# An antibody meets a helix-turn-helix regulator

Let's begin with the surface the binder covers. It is a patch of helices and loops on a helix-turn-helix transcriptional regulator from Nisaea, where lysines and arginines mingle with acidic side chains, tyrosines and a few aliphatic residues.

Here is the target: MTSGEFKKLRKFLKLSQKEMAEALGLKRRMIQYYEKGERDGESLDIPKAVELACYALAAGVREYTFVAPKSPPKRAEISAL

Our binder is an antibody Fv, with each chain numbered sequentially, and it starts as: VH: EVQLQQSGPGLVKPSQTLSLTCAISGDSISSSGASWNWIRQSPSRGLEWLGRTRYRSSWRNDYAVSVKSRITINPDTSKNQFSLQLNSVTPEDTAVYYCARIYIPLNLLGDEEIKVVWGQGTMVTVSS VL: QAVVTQPASVSGSPGQSITISCTGTSSDVENPNFVSWYQQHPGKAPKLIIYEDDERPSGISYRFSGSKSGNTASLTISGLQAEDEANYYCSSYVNGLSFGGGTKVTVL

This is the structural model for those sequences.
């Protein structure tokens, strides 16, 4: 996930940077850093965990609602995500 | 407790190379999130950042435009120290020189603070 | 030319509040750029007192607060004390670390 993609998702969801931070359980300054793609000239990658949380927001998920299936997904299916 | 100890000559003749060393204790020069900076201070120009070195999968250097043609900053992992070389000095390079560790953490919650540790400073005079 | 500018001096009486401005010469201070503030007493290295516009490092008094509006950042010192008499520098990172010219704070 790029900094540009992160910003586009937030705007698509019509969230302010503050609201995006609340939705992800992060501080507002982290949203600013992810959208800038750097902190004091140091390149910044969006963590995998944040990327997957962004995917959940895009799918309309705002809180944990997992219902366990009869068996877990296969390892290859997890890697393909 | 990270500490920085500077060393080097306080008097340098015009056209020569200014060389300073900063020894690091309490951290590795290769630690992630840390950068190793040289900053100088003079009455005429105030505080002036000169450049940095840091390890991010490889050694990376950034230099201020004003000194980029004359400056080299080198890490020494075996001695856990870094150096400043400033070539072709003039009296305008007279200043107090500081080394500094700037630590910029990244965490998902953003609650870790930025930390800055300074060396003791070295007064360098450029004079005949 | 300086990336950020500060007034040369600010004075106040003990117990008062003072404010020091830091203005970008172009868009050097406004979001997404962050400002830090340093305090320097004579003969000593600078000390970080505010980072990321308004965050205080551990051990920094609540009397120091930072704010930013547009292309101007501000440092406010409330409850002014004699030990606050020092030089104060703002900094911003735009293609390198840049410092303002410094502001001498005098406690009357």
């Amino acid at each position: 996930m790029t900094s540009g993609e992160f910003k586009k998702l937030r705007k698509f969801l019509k969230l302010s940077q503050k609201e995006m931070a609340e939705a992800l359980g992060l501080k507002r300054r982290m949203i600013q850093y992810y959208e800038k793609g750097e902190r004091d000239g140091e390149s910044l990658d969006i963590p995998k965990a944040v990327e997957l949380a962004c995917y959940a927001l895009a799918a309309g998920v705002r809180e944990y609602t997992f219902v366990a299936p009869k068996s877990p997904p296969k390892r290859a299916e997890i890697s393909a995500l | 407790e990270v500490q920085l100890q500077q060393s080097g000559p306080g008097l340098v003749k015009p056209s020569q190379t200014l060389s300073l060393t900063c020894a690091i204790s309490g951290d590795s020069i290769s630690s992630s999130g840390a950068s190793w900076n040289w900053i100088r201070q003079s009455p005429s120009r105030g505080l002036e950042w000169l450049g940095r070195t840091r390890y991010r999968s490889s050694w990376r250097n950034d230099y201020a435009v004003s000194v980029k043609s004359r400056i080299t900053i080198n890490p020494d992992t075996s001695k856990n120290q870094f150096s400043l070389q400033l070539n072709s000095v003039t009296p305008e390079d007279t200043a107090v020189y500081y080394c500094a560790r700037i630590y910029i953490p990244l965490n998902l919650l953003g609650d870790e603070e930025i930390k800055v540790v300074w060396g003791q400073g070295t007064m360098v005079t450029v004079s005949s | 030319q300086a990336v950020v500018t500060q007034p040369a001096s600010v004075s106040g009486s003990p117990g008062q509040s003072i404010t020091i401005s830091c203005t970008g010469t172009s868009s050097d201070v406004e979001n997404p750029n962050f400002v830090s503030w340093y305090q320097q007493h004579p003969g000593k290295a600078p000390k970080l007192i505010i980072y990321e516009d308004d965050e205080r490092p551990s051990g920094i008094s609540y009397r120091f607060s930072g704010s930013k509006s547009g292309n101007t950042a501000s440092l406010t010192i409330s409850g002014l004390q004699a030990e606050d008499e020092a030089n104060y520098y703002c900094s911003s990172y735009v293609n390198g670390l840049s410092f303002g010219g410094g502001t001498k704070v005098t406690v009357l």

All the structures are computed, and every effect I describe rests on a model's prediction of the interface, with nothing measured. Each candidate is made from the best design so far, the parent, and compared with it.

## The heavy-chain CDR-H3 loop

We first change heavy-chain Leu108 to Met and heavy-chain Ile114 to Met, and predicted affinity is lower. Both edits exchange a branched hydrophobic side chain in CDR-H3 for a more flexible one. The model cannot place either the starting design or this candidate reliably, so we have no contacts to explain the drop. The parent stays.

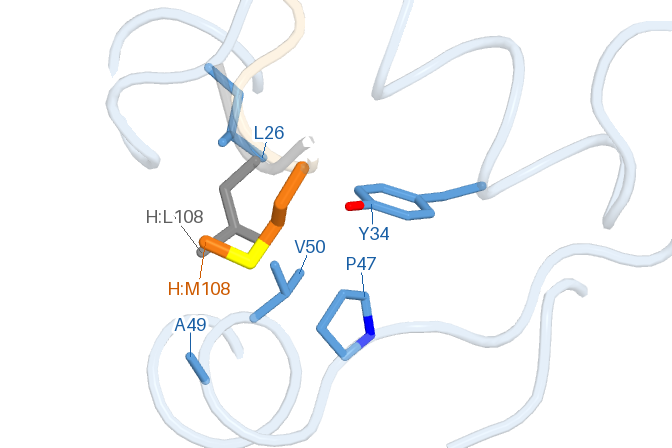
Heavy-chain Leu108 to Met with target Leu26, Tyr34, Pro47, Ala49 and Val50; close-ups show the old side chain in gray, the new in orange and target residues in blue. Only one of the repeated predictions is pictured each time, with dashes for its possible hydrogen bonds; only those that persist from model to model count as bonds in the text.

In the same loop, we change heavy-chain Glu112 to Arg, and predicted affinity increases greatly. We now have a pose to look at, in which the arginine's backbone hydrogen-bonds to target Arg39. Its side chain lies near target Lys27 and Arg29, where you would expect repulsion, so simple charge matching does not explain the gain. This candidate becomes the parent.

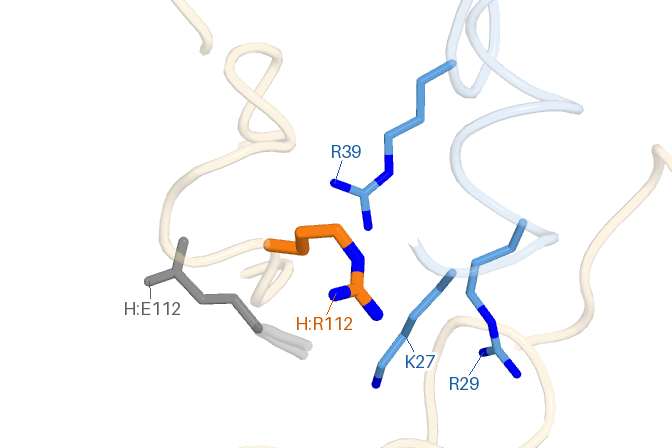
Heavy-chain Glu112 to Arg, with target Lys27, Arg29 and Arg39.

## Light-chain aromatics and their CDR-H3 neighbours

Over in CDR-L3, we change light-chain Tyr93 to Leu and get a much poorer predicted binder. The tyrosine rests against target Asp40 and Gly41, and with leucine the model no longer settles on a pose. Glycine leaves the target's backbone exposed, and a flat ring may cover it better than a branched side chain can. We keep the tyrosine.

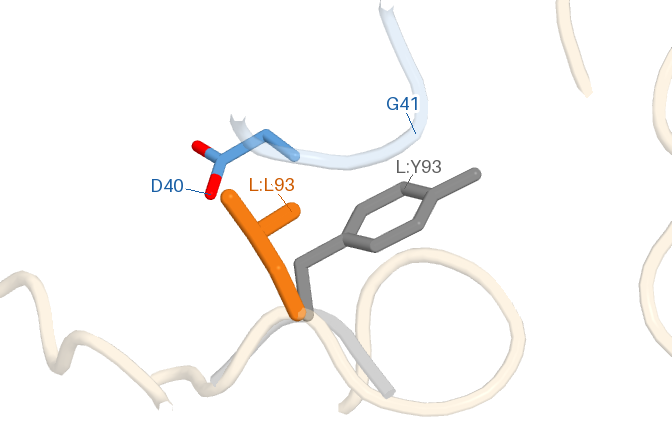
Light-chain Tyr93 to Leu, laid onto the parent's pose, with target Asp40 and Gly41.

Next is light-chain Phe34 to Leu in CDR-L1, which comes out far behind in the prediction. The phenylalanine lies against target Arg29, Gln32 and Tyr33, while leucine reaches only Tyr33. Elsewhere, heavy-chain Arg52 loses its hydrogen bond to the backbone of target Asp40, and light-chain Glu52 ends up near that same acid. Leucine may still take up room while giving less contact in return. The parent stands.

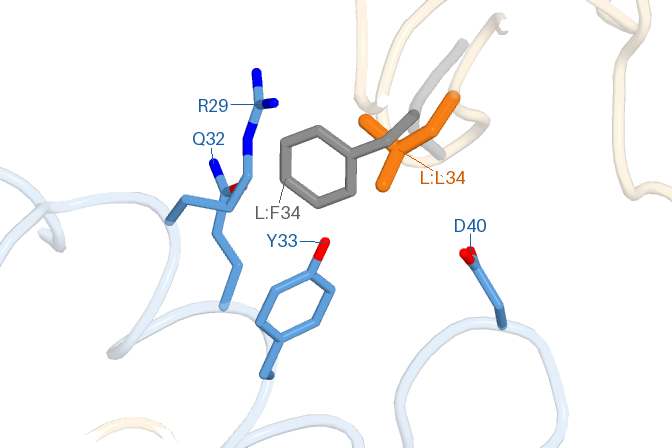
Light-chain Phe34 to Leu, with target Arg29, Gln32, Tyr33 and Asp40.

Back in CDR-H3, we change heavy-chain Arg112 to Lys, and predicted affinity decreases sharply. The backbone hydrogen bond to target Arg39 survives, and the side chain no longer sits close to target Lys27 and Arg29. However, heavy-chain Arg54 loses its packing against target Glu42, and heavy-chain Leu108 leaves target Tyr34 and picks up Arg39. Positive charge alone is evidently insufficient, and I suspect arginine's longer reach and flat tip help seat the loop. Arginine stays.

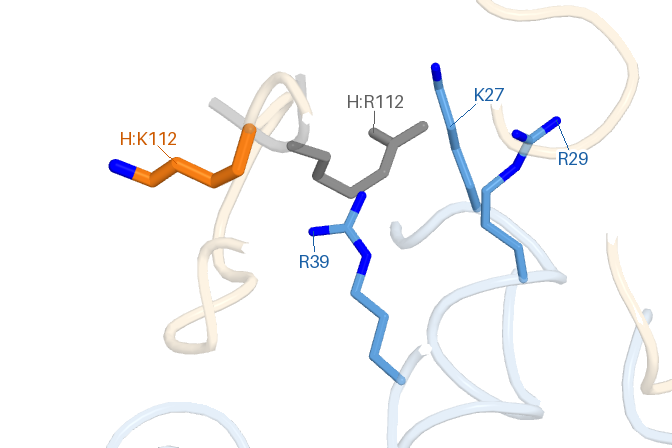
Heavy-chain Arg112 to Lys, with target Lys27, Arg29 and Arg39.

Now we pair light-chain Phe34 to Leu with light-chain Tyr93 to Trp, and the combination is predicted to be very harmful. The rings that covered target Arg29, Gln32, Tyr33, Asp40 and Gly41 are both replaced, and no dependable pose remains. Since the leucine edit fares badly alone, we cannot tell what tryptophan contributes. Neither edit is kept.

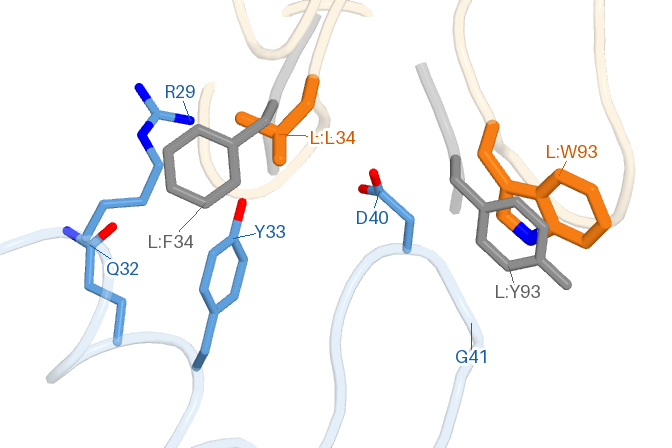
Light-chain Phe34 to Leu and Tyr93 to Trp, with target Arg29, Gln32, Tyr33, Asp40 and Gly41.

With heavy-chain Ile114 to Thr and light-chain Tyr93 to Asn, predicted affinity is much lower. Isoleucine presses against target Arg39, which the smaller threonine only grazes. Asparagine makes a hydrogen bond to target Asp40 but gives up the ring's packing on Asp40 and Gly41. Heavy-chain Arg52 and Arg54 also lose contacts with this target loop. A new hydrogen bond seems poor payment for the lost surface, though we cannot divide the blame between the edits. We stay with the parent.

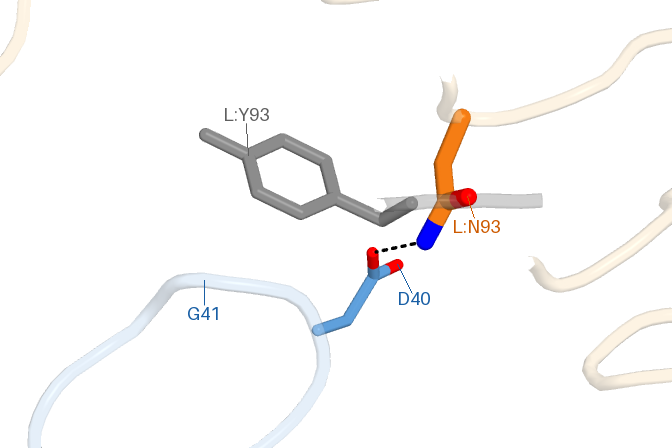
Light-chain Tyr93 to Asn, with target Asp40 and Gly41.

## The light-chain framework and CDR-L1

In the framework, light-chain Tyr51 to Phe is predicted to be harmless, with essentially no change. Either ring just brushes target Arg39, so the hydroxyl appears to do little for the interface. With nothing gained, the parent keeps its tyrosine.

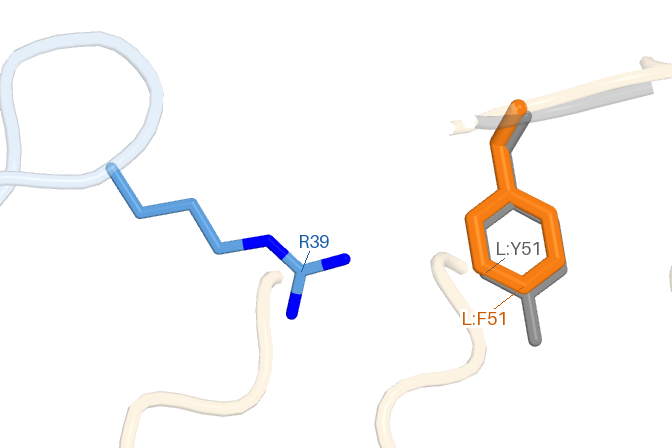
Light-chain Tyr51 to Phe, with target Arg39.

In CDR-L1 we change light-chain Phe34 to Gly, and this candidate is a better predicted binder. The ring's contacts disappear, leaving only a faint touch on target Arg29. But light-chain Pro32 now nestles against target Gln32 and uses its backbone to hydrogen-bond to target Arg29 and Tyr33. That comes at the cost of a salt bridge from light-chain Asp54 to Arg29.

Why would glycine help where leucine hurts? My inference is that the ring earns its space, leucine does so less well, and removing the side chain altogether lets the loop settle against the helix in a different way. This is our new parent.

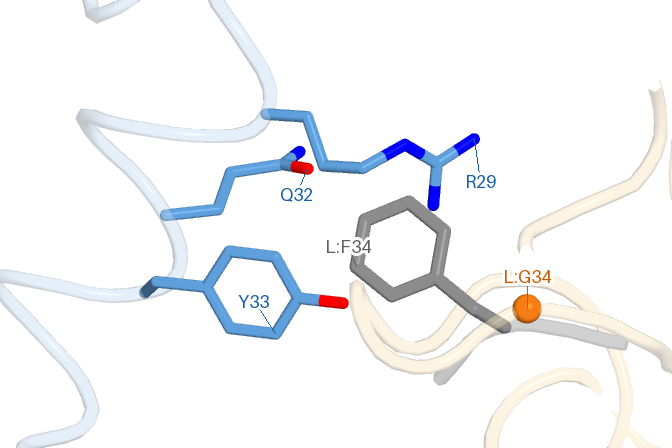
Light-chain Phe34 to Gly, with target Arg29, Gln32 and Tyr33.

## Across the heavy-chain loops

Heavy-chain Ser32 to Thr, in CDR-H1, leaves predicted affinity about the same. Neither residue holds a lasting contact with the target, so the added methyl group presumably has nothing to engage. We keep the serine.

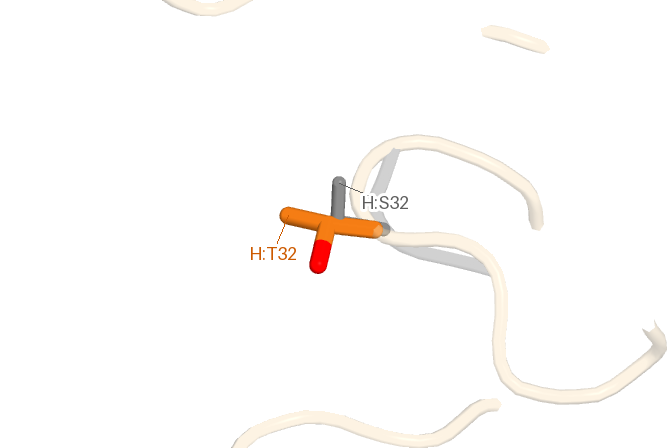
Heavy-chain Ser32 to Thr, with no target residue near enough to draw.

The next candidate combines heavy-chain Ile104 to Ala with light-chain Glu55 to Asp, and predicted affinity falls steeply. In the parent, the CDR-H3 isoleucine leans on target Arg39 and Asp40, while the CDR-L2 glutamate only skims target Lys27. With both shortened, the pose becomes uncertain. Lost isoleucine packing is a plausible cause, but neither edit is tested alone, and both are dropped.

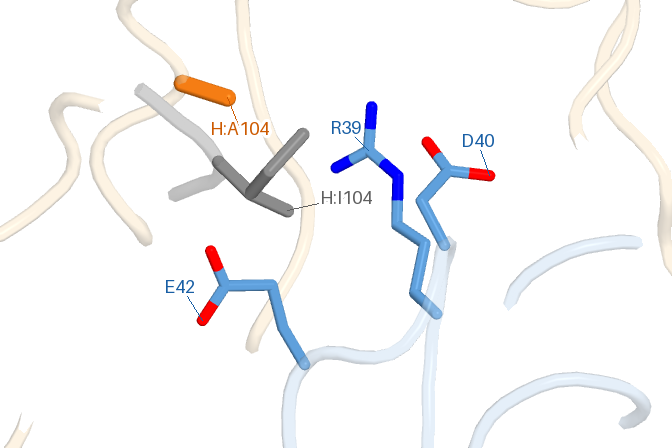
Heavy-chain Ile104 to Ala, with target Arg39, Asp40 and Glu42.

We then change heavy-chain Ile29 to Val and heavy-chain Arg54 to Tyr, and the pair comes out behind in the prediction. Position 29, in CDR-H1, makes no consistent target contact with either side chain. In CDR-H2, Arg54 both lies along target Glu42 and forms a salt bridge with it, and tyrosine preserves only the packing. That points to the missing charge, although an indirect effect of valine remains possible. The parent is unchanged.

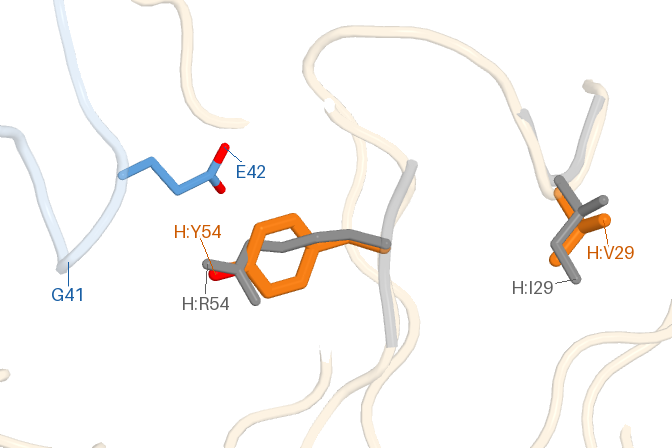
Heavy-chain Arg54 to Tyr and Ile29 to Val, with target Gly41 and Glu42.

Changing heavy-chain Pro105 to Trp in CDR-H3 is predicted to be strongly harmful. The proline's backbone hydrogen-bonds to target Arg39, and with tryptophan the model cannot dock the antibody convincingly. Proline may hold the loop in the shape that bond needs, or tryptophan may simply be too bulky. We retain the proline.

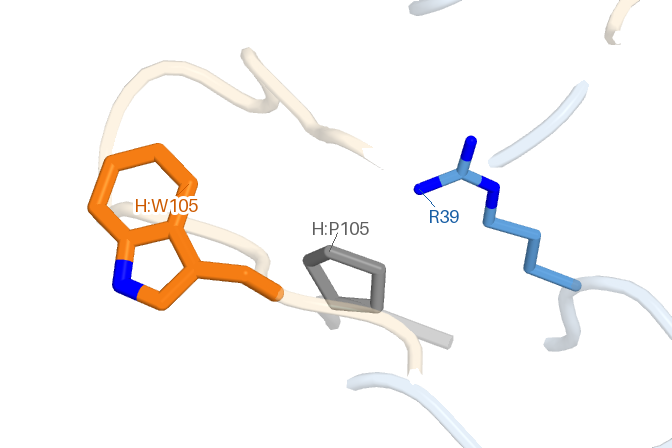
Heavy-chain Pro105 to Trp, laid onto the parent's pose, with target Arg39.

## CDR-L2 and the surrounding loops

Here we change heavy-chain Tyr103 to His and light-chain Glu52 to Asp, and predicted affinity is higher. Neither version of the CDR-H3 residue keeps in touch with the target. In CDR-L2, aspartate retains glutamate's salt bridge to target Arg39, hydrogen bond to Tyr33 and packing against Arg29 and Tyr33, losing its backbone bond to Arg29.

Farther away, light-chain Asp28 gains a salt bridge to target Lys36, heavy-chain Arg112 meets target Met30, and heavy-chain Arg54 bonds to the backbone of target Gly41. Heavy-chain Arg52 and light-chain Pro32 give up some contacts. The interface may be settling into a better overall fit, but neither edit can claim the credit alone. Both pass into the new parent.

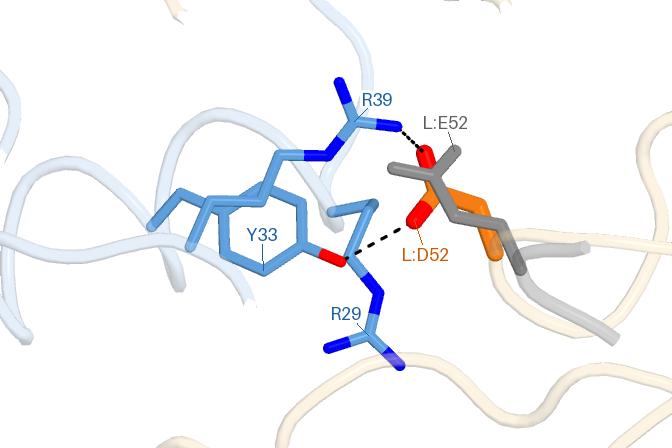
Light-chain Glu52 to Asp, with target Arg29, Tyr33 and Arg39.

With heavy-chain Arg56 to Met and light-chain Asn31 to Tyr, predicted affinity decreases. The CDR-H2 arginine forms a salt bridge with target Glu42, which neutral methionine hardly reaches. The CDR-L1 asparagine hydrogen-bonds to target Gln17, fits against Gln32 and Lys36, and bonds to Lys36 through its backbone. Tyrosine keeps none of this, and the salt bridge from light-chain Asp28 goes too. Either edit could account for the drop, and we keep neither.

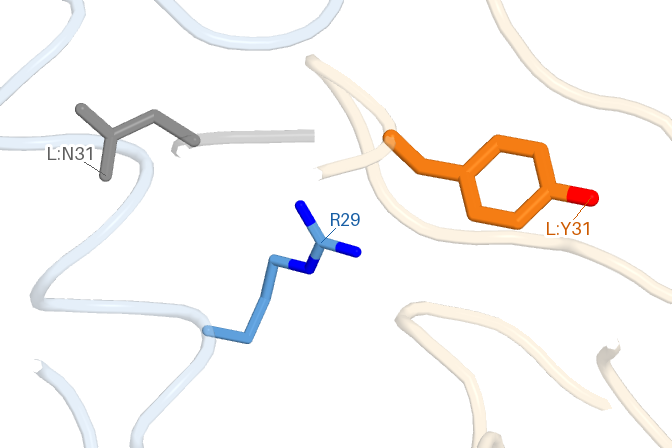
Light-chain Asn31 to Tyr, with the parent laid onto the new pose and target Arg29 drawn.

## What this surface asks of a binder

The best design carries heavy-chain Tyr103 to His and Glu112 to Arg, plus light-chain Phe34 to Gly and Glu52 to Asp. It is a far better predicted binder than the start, and its interface is modelled with confidence.

Here is its sequence: VH: EVQLQQSGPGLVKPSQTLSLTCAISGDSISSSGASWNWIRQSPSRGLEWLGRTRYRSSWRNDYAVSVKSRITINPDTSKNQFSLQLNSVTPEDTAVYYCARIHIPLNLLGDREIKVVWGQGTMVTVSS VL: QAVVTQPASVSGSPGQSITISCTGTSSDVENPNGVSWYQQHPGKAPKLIIYDDDERPSGISYRFSGSKSGNTASLTISGLQAEDEANYYCSSYVNGLSFGGGTKVTVL

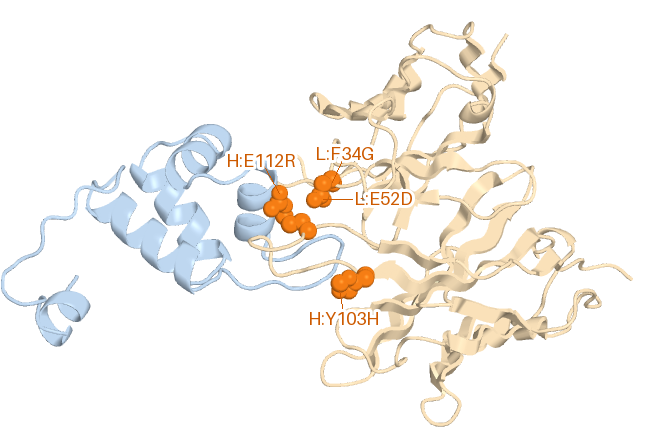
The whole final complex, with the target in pale blue, the binder in pale orange and side chains that differ from the start as orange spheres.

The predictions favor a close fit around the target loop from Arg39 to Glu42. Heavy-chain Ile104 and Ile114 supply branched hydrophobic packing, Pro105 and Arg112 offer backbone hydrogen bonds, and light-chain Tyr93 lays its ring over target Asp40 and Gly41. Heavy-chain Arg52, Arg54 and Arg56 give target Glu42 positive partners. Nearby, heavy-chain Leu106, Leu108 and Leu109 cover a hydrophobic patch that includes target Met30, Tyr34, Leu44 and Val50.

On the light chain, the modelled interface meets positive charge with acids: Asp52 for target Arg39, Asp53 for Arg29, Glu55 for Lys27, Asp28 for Lys36, and Glu30 for Lys7, Arg10 and Lys11. Most of those pairings are untested by edits. CDR-L1 does best with glycine at 34 and a small polar asparagine at 31.

The predictions argue against leucine at light-chain 34 or 93, tryptophan at heavy-chain 105, and glutamate or lysine at heavy-chain 112, where arginine is preferred despite its positive neighbours. On the weaker evidence of paired edits, they also discourage shrinking the CDR-H3 isoleucines or removing charge from the CDR-H2 arginines.